# Shaping a nanobody against PqqD

Our target was coenzyme PQQ synthesis protein D (PqqD) from Intrasporangiaceae, at a site combining strand, loop and helix.

The target sequence: MTVYRIPKGVAFVVPDGEPDPPGVVFLMHVPDGLPQVLQNSAAWIWLSAVEGEPDVADAVAHLVGRAKHEVAADVEVFLADLVGRGLLEEEPSVP

The starting nanobody, 113 residues long: QVQLQESGGGLVQPGGSLRLSCAASGTVRLRFNNGWYRQAPGKERELVASINILGKIKYAESVEGRFTISRDNVKNTLYLQMNSLKPEDTAMYYCRDLRTGSWGQGTQVTVSS

Co-folded model of the target and the binder:
């Protein structure tokens, strides 16, 4: 089980007026980074990870109304992309 | 100034129902990780129900099936519908916003014949 967290120096904002759950998250490396936008499933992937969901792919599958196997590969690829961009930080489970 | 204000508590007979409300004001928005907690006399405050930013809900085992948490981000209000109330549900009920760490002042629920 991989645990994720918000990296030090990353801020996020959910705009007023967004539904529940929100469909948009703005992220940036403070203080000088450019704002980046995550929308729809991308927002839900990041939010599920930082909320500490034990199985991010399963949580996202429920949000999009699909079976886990239909989304797992894309979720894993996107999580890796977020880590590589410094927008998400991975903590491995106990060694 | 952050303010959370609970209402809807009262005295009710066993088997009865109450609906608690928590109104948030100022800059607090009840769309993040929010929850209802309760504290009976002589006991520690315990989580009753929570709802996270994604809308995922958790209930304490003792209330599952009887209580329903919800929120209305237009009215900026968190709710707890309490059905089939039991004497052991007697407690002071508190609203919390985890993002700000804010608590309300509480509303008393008393279940007694």
């Amino acid at each position: 089980m991989t645990v994720y967290r918000i990296p030090k120096g990353v801020a996020f904002v959910v705009p007023d007026g967004e539904p529940d759950p929100p469909g948009v998250v703005f992220l940036m490396h403070v203080p000088d980074g450019l704002p980046q936008v995550l929308q729809n499933s991308a927002a839900w992937i990041w939010l599920s990870a930082v909320e500490g969901e034990p199985d991010v792919a399963d949580a996202v599958a429920h949000l999009v109304g699909r079976a886990k196997h239909e989304v797992a590969a894309d979720v894993e690829v996107f999580l890796a992309d977020l880590v590589g961009r410094g927008l998400l930080e991975e903590e491995p489970s106990v060694p | 100034q952050v303010q959370l204000q609970e209402s809807g508590g009262g005295l009710v007979q066993p088997g009865g129902s109450l609906r608690l409300s928590c109104a948030a004001s100022g800059t607090v928005r009840l769309r993040f990780n929010n929850g209802w907690y309760r504290q009976a006399p002589g006991k520690e405050r315990e989580l009753v129900a929570s709802i996270n930013i994604l809308g995922k809900i958790k209930y304490a085992e003792s209330v599952e099936g009887r209580f329903t948490i919800s929120r209305d981000n237009v009215k900026n209000t968190l709710y707890l519908q309490m059905n089939s109330l039991k004497p052991e549900d007697t407690a002071m009920y508190y609203c919390r916003d985890l993002r700000t760490g804010s608590w309300g002042q509480g509303t008393q629920v008393t279940v007694s014949s």

Numbering runs sequentially along each chain. The target offered F12 and V13 on a strand, an acidic, proline-rich loop from V14 to P22, helical L47, S48, V50, E51 and L63, and E53 in another loop. Every structure and binding outcome here was computed, with nothing measured. Each design mutated the best binder so far, which we'll call the current lead.

## G55→A

We began in CDR2, where G55 grazed target D20. G55→A presumably made a better binder, going by the prediction, and was kept. Alanine only brushed target D20 and P21, so the benefit may have come from a stiffer loop.

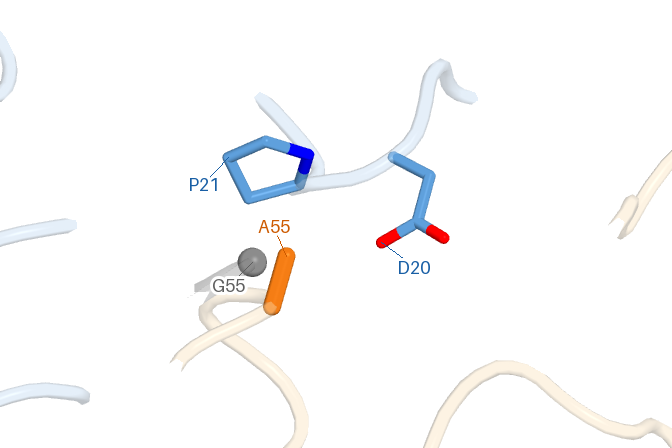
G55→A beside target D20 and P21, with the old residue gray, the new orange and the target blue. Only one of the repeated predictions is pictured each time, with dashes for its possible hydrogen bonds; the text follows the consensus of the predictions, so the two can differ.

## N33→S

In CDR1, N33 hydrogen-bonded to target E51. With N33→S, predicted binding was weaker than in the current lead. Serine kept that bond, and binder L54 gained contact with target W44, so the contacts left the loss unexplained.

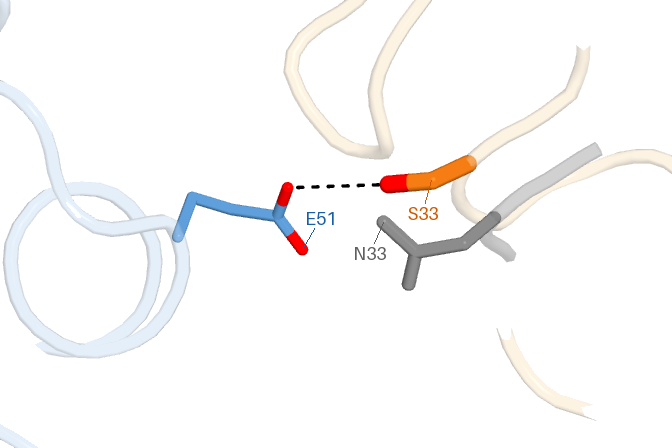
N33→S beside target E51.

## I53→M

CDR2's I53 rested against target P22, L47 and E51. Following I53→M, the nanobody was expected to bind about as strongly as before, and the lead stood. Methionine traded target P22 for F12 and added a backbone hydrogen bond to E51. Binder A55 and R99 also gained contacts, without evident net benefit.

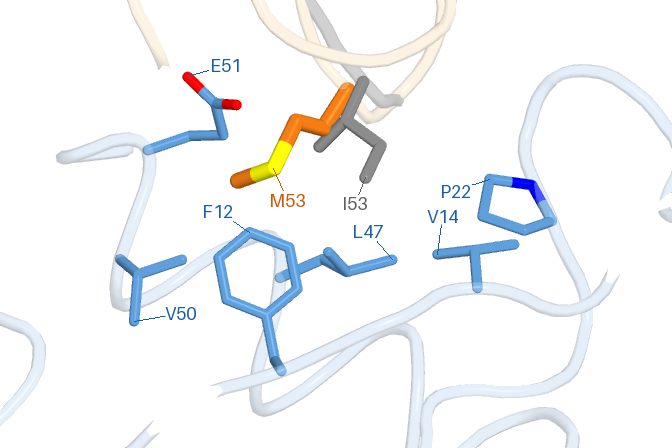
I53→M among target F12, P22, L47 and E51.

## N33→S, L54→I and I57→T

Here N33→S returned with L54→I and I57→T in CDR2. N33 bonded to target E51, L54 lay against target L47 and S48, and I57 had no lasting contact. The modelled grip was looser than before. I54 additionally reached target E53 and L63, but S33, though still bonded, had hurt on its own and was the likeliest culprit.

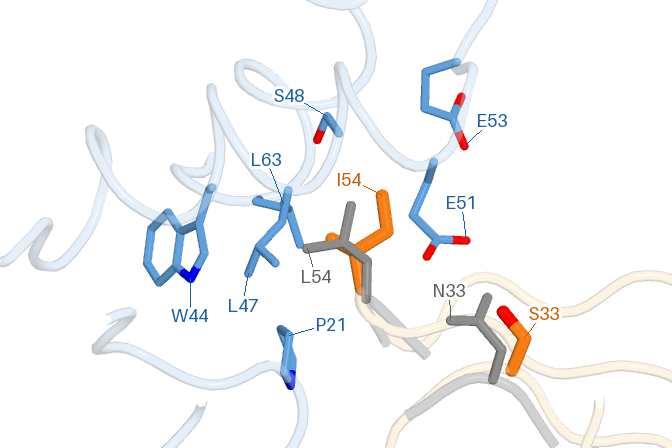
L54→I and N33→S near target L47, S48, E51, E53 and L63.

## R29→P and R31→K

Now consider two CDR1 arginines. R29 skimmed target D16, while R31 touched target V14 and E18 and hydrogen-bonded to the backbone of E18 and P19. After R29→P and R31→K, predicted binding fell sharply. No reliable pose emerged. Proline may have distorted the loop, or lysine failed to replace arginine's hydrogen bonds.

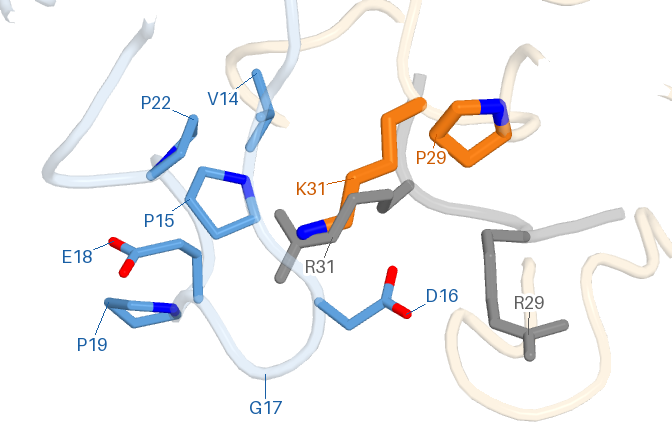
R31→K and R29→P near target V14, D16, E18 and P19.

## R31→G, N33→R and N52→S

R31→G changed that same partner of the target loop, while N33→R and, in CDR2, N52→S changed two residues touching target E51. Together they seemed, in the prediction, highly unfavorable to binding. Without a dependable structure, we could not apportion blame.

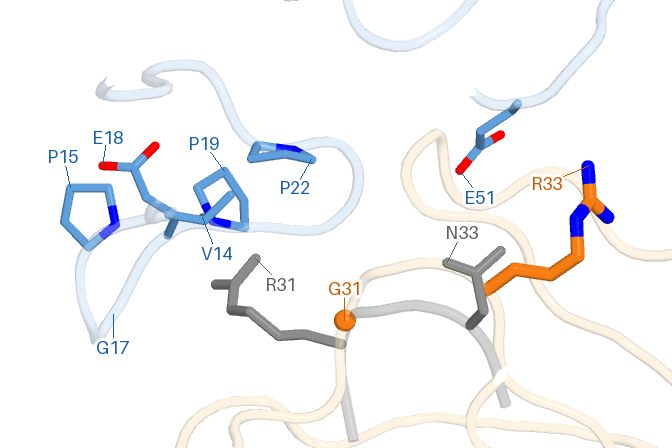
R31→G and N33→R near target V14, E18, P19 and E51.

## A55→N and R99→I

Binder A55 lightly touched target D20 and P21, and CDR3's R99 just reached target F12. A55→N with R99→I made a binder predicted to be far inferior to the current lead. Its placement was uncertain, and such faint contacts hardly explained so large a loss.

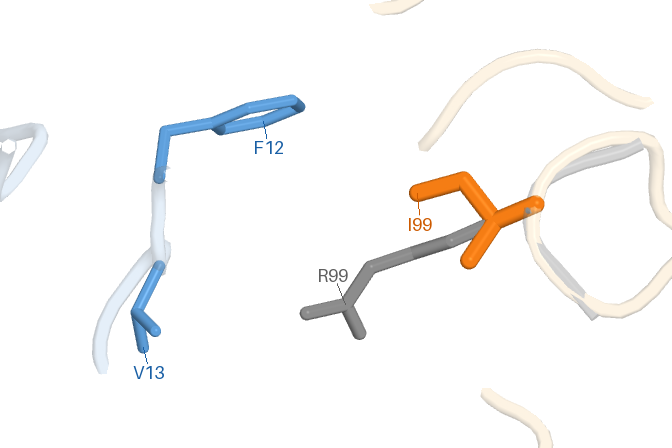
R99→I, overlaid on the earlier design's pose, beside target F12 and V13.

## I53→K

I53→K put a charge where isoleucine met target P22, L47 and E51. The computed association was much weaker than in the current lead, with no trustworthy pose. Despite the nearby glutamate, lysine was probably costly to bury in this largely nonpolar patch.

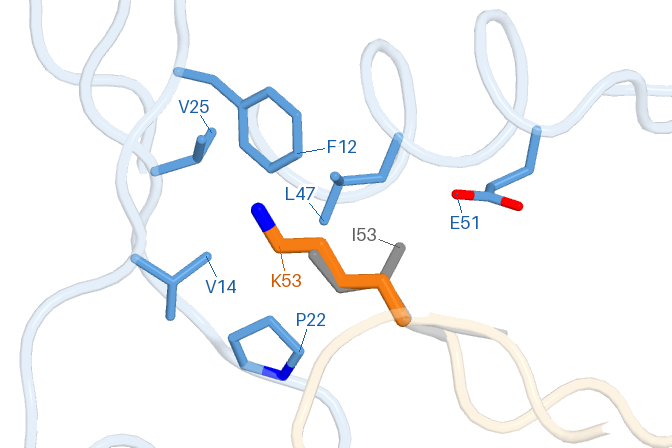
I53→K, overlaid on the earlier design's pose, among target F12, P22, L47 and E51.

## R31→I, N33→T and A55→V

Next came three branched side chains: R31→I against the target's V14–P19 stretch, N33→T at target E51, and A55→V beside target D20 and P21. Following these mutations, the nanobody was predicted to bind more weakly.

I31 kept only target V14, binder L54 lost target L47, and binder K56 lost its salt bridge to target E53. Those losses apparently outweighed closer packing by V55 and new polar contacts from binder R29, T33 and I53.

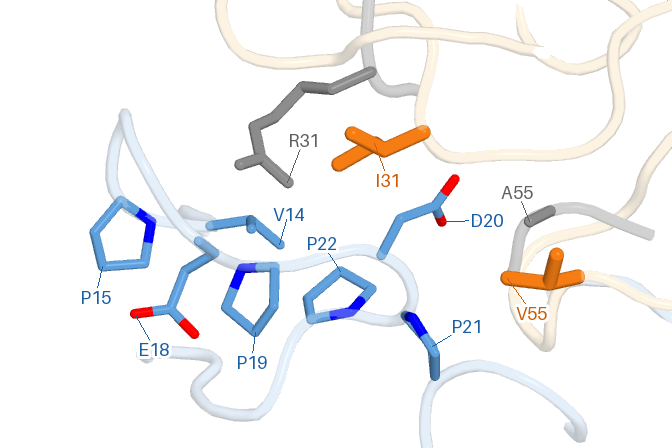
R31→I and A55→V along target V14, E18, P19, D20 and P21.

## N33→I

N33→I replaced the amide that bonded to target E51 with a hydrocarbon. The predicted grip was far looser than before. No convincing complex formed, plausibly because isoleucine crowded the carboxylate without offering a side-chain hydrogen bond.

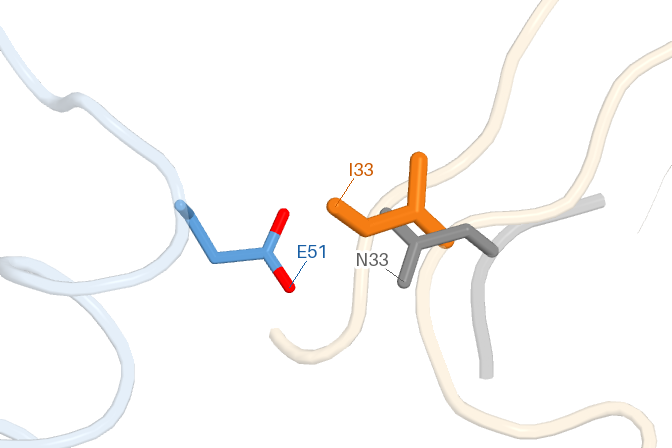
N33→I beside target E51.

## R31→Q, F32→Y and L54→I

This design combined R31→Q, F32→Y and L54→I. R31 held the target loop, its CDR1 neighbor F32 leaned on target F12, and L54 covered target L47 and S48. Predicted binding improved, and this became the current lead.

Q31 kept target V14 and the backbone bond to P19. Y32 retained target F12 while gaining packing and a backbone hydrogen bond at V14, presumably through its hydroxyl. I54 again extended to target E53 and L63, and binder I53, A55 and R71 gained contacts too. No single mutation could claim the credit.

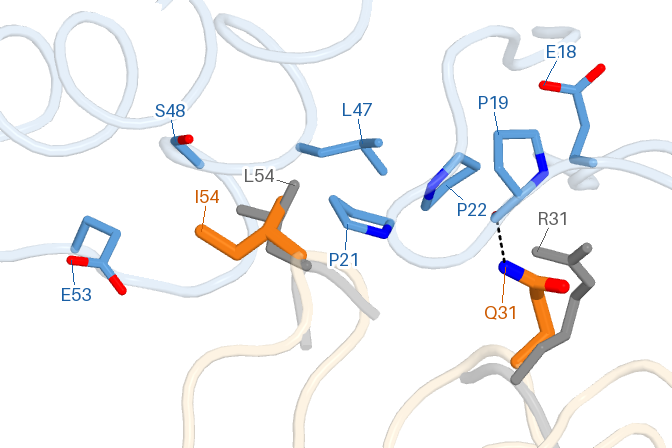
L54→I and R31→Q near target E18, P19, L47, S48 and E53.

## Y32→F, N33→Q and A55→E

Y32 now spanned target F12 and V14, N33 bonded to target E51, and A55 sat against target P21. Placing Y32→F, N33→Q and A55→E in the current lead seemed very damaging to predicted binding. The pose was unresolved. The missing hydroxyl, the longer amide and a negative charge near target D20 were all plausible causes.

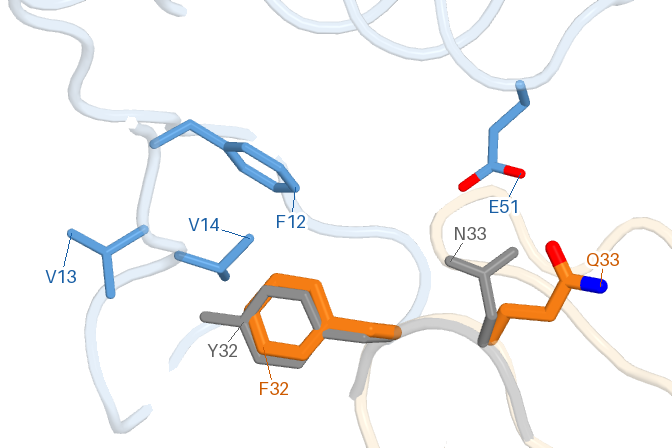
Y32→F and N33→Q, overlaid on the earlier design's pose, near target F12, V14 and E51.

## N33→H and N52→H

Both binder asparagines contacted target E51. N33→H with N52→H left the binder, as modelled, far inferior to the current lead. There was no reliable structure to inspect, but two rings may have been too bulky around one glutamate.

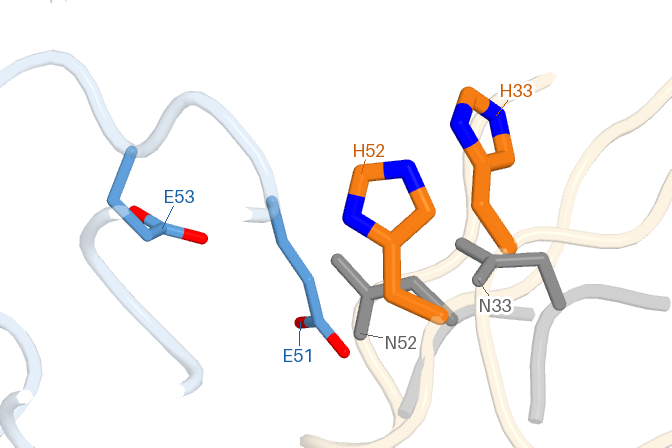
N52→H and N33→H beside target E51 and E53.

## Y32→H

What about a smaller ring where tyrosine met target F12 and V14? In the Y32→H design, predicted binding was much weaker than in the current lead. Histidine kept target F12 but lost both interactions with V14. Binder I53 and R99 also lost hold of target F12, although A55 gained target D20. Tyrosine's reach probably mattered.

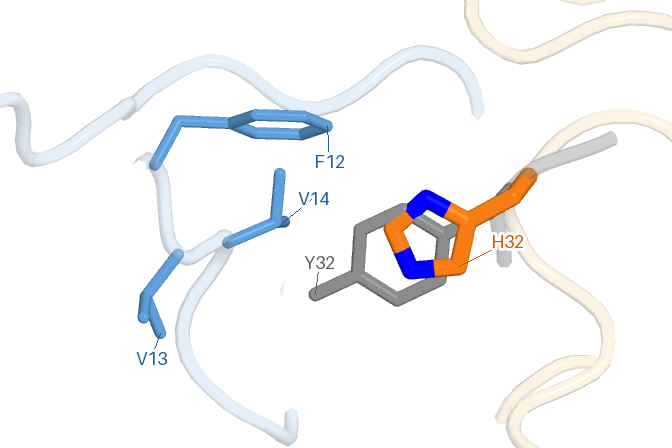
Y32→H beside target F12, V13 and V14.

## I53→M and A55→R

At this point I53 touched target F12, P22, L47 and E51, and A55 touched target P21. Following I53→M and A55→R, the nanobody was expected to bind more strongly, and both were carried forward.

M53 gave up only target P22, while R55 lay along target D20 and P21 and formed a salt bridge with D20. Since methionine alone had been neutral in an earlier lead, arginine was the likelier contributor, though it was never tested alone.

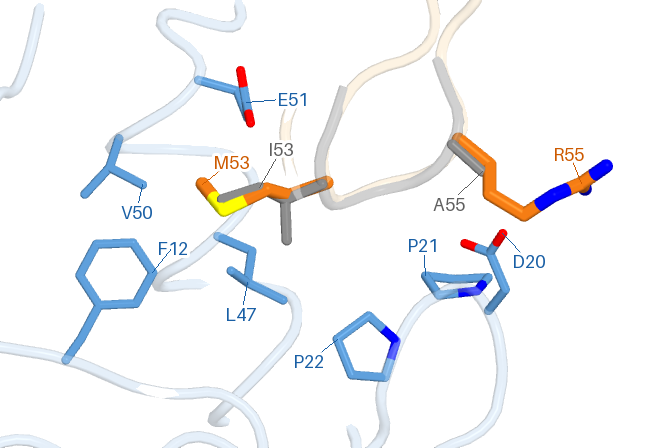
I53→M and A55→R among target F12, D20, P21, L47 and E51.

## Q31→V and R55→H

Q31 engaged target V14 and P19, and R55 paired with target D20. After Q31→V and R55→H, computed binding was reduced. Valine lost the backbone bond to target P19, while histidine lost target P21 and exchanged the salt bridge for a hydrogen bond. New loop contacts from binder R29 apparently could not compensate.

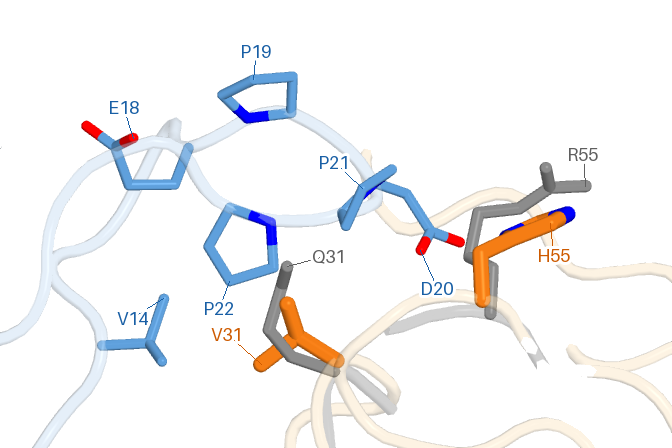
Q31→V and R55→H along target V14, P19, D20 and P21.

## What this target wants from a binder

The best design carried R31→Q, F32→Y, I53→M, L54→I and G55→R, the last by way of alanine. Its interface was modelled confidently, and its predicted binding was far better than at the start.

Its sequence: QVQLQESGGGLVQPGGSLRLSCAASGTVRLQYNNGWYRQAPGKERELVASINMIRKIKYAESVEGRFTISRDNVKNTLYLQMNSLKPEDTAMYYCRDLRTGSWGQGTQVTVSS

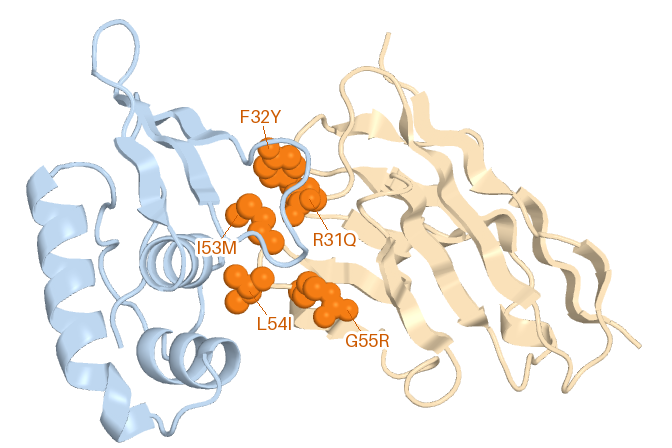
The final complex, with the target pale blue, the binder pale orange and the changed side chains as orange spheres.

So what did the predictions favor? CDR1 and CDR2 carried the interface. In CDR1, the preferred binder had glutamine at 31 bonding to the target loop's backbone, tyrosine at 32 spanning target F12 and V14, and asparagine at 33 meeting target E51 alongside binder N52.

In CDR2, the predictions favored nonpolar side chains at 53 and 54 over target L47, followed by positive ones, R55 and K56, facing target D20 and E53. Binder R29, R71, N73 and R99 added polar support.

They argued against lysine at binder position 53, histidine at 32 and replacing N33, since every design that did so fared worse. Nonpolar residues at 31 also looked unpromising, though they were tested only in combinations. And extra contacts alone were a poor guide, because several designs gained them while predicted binding fell.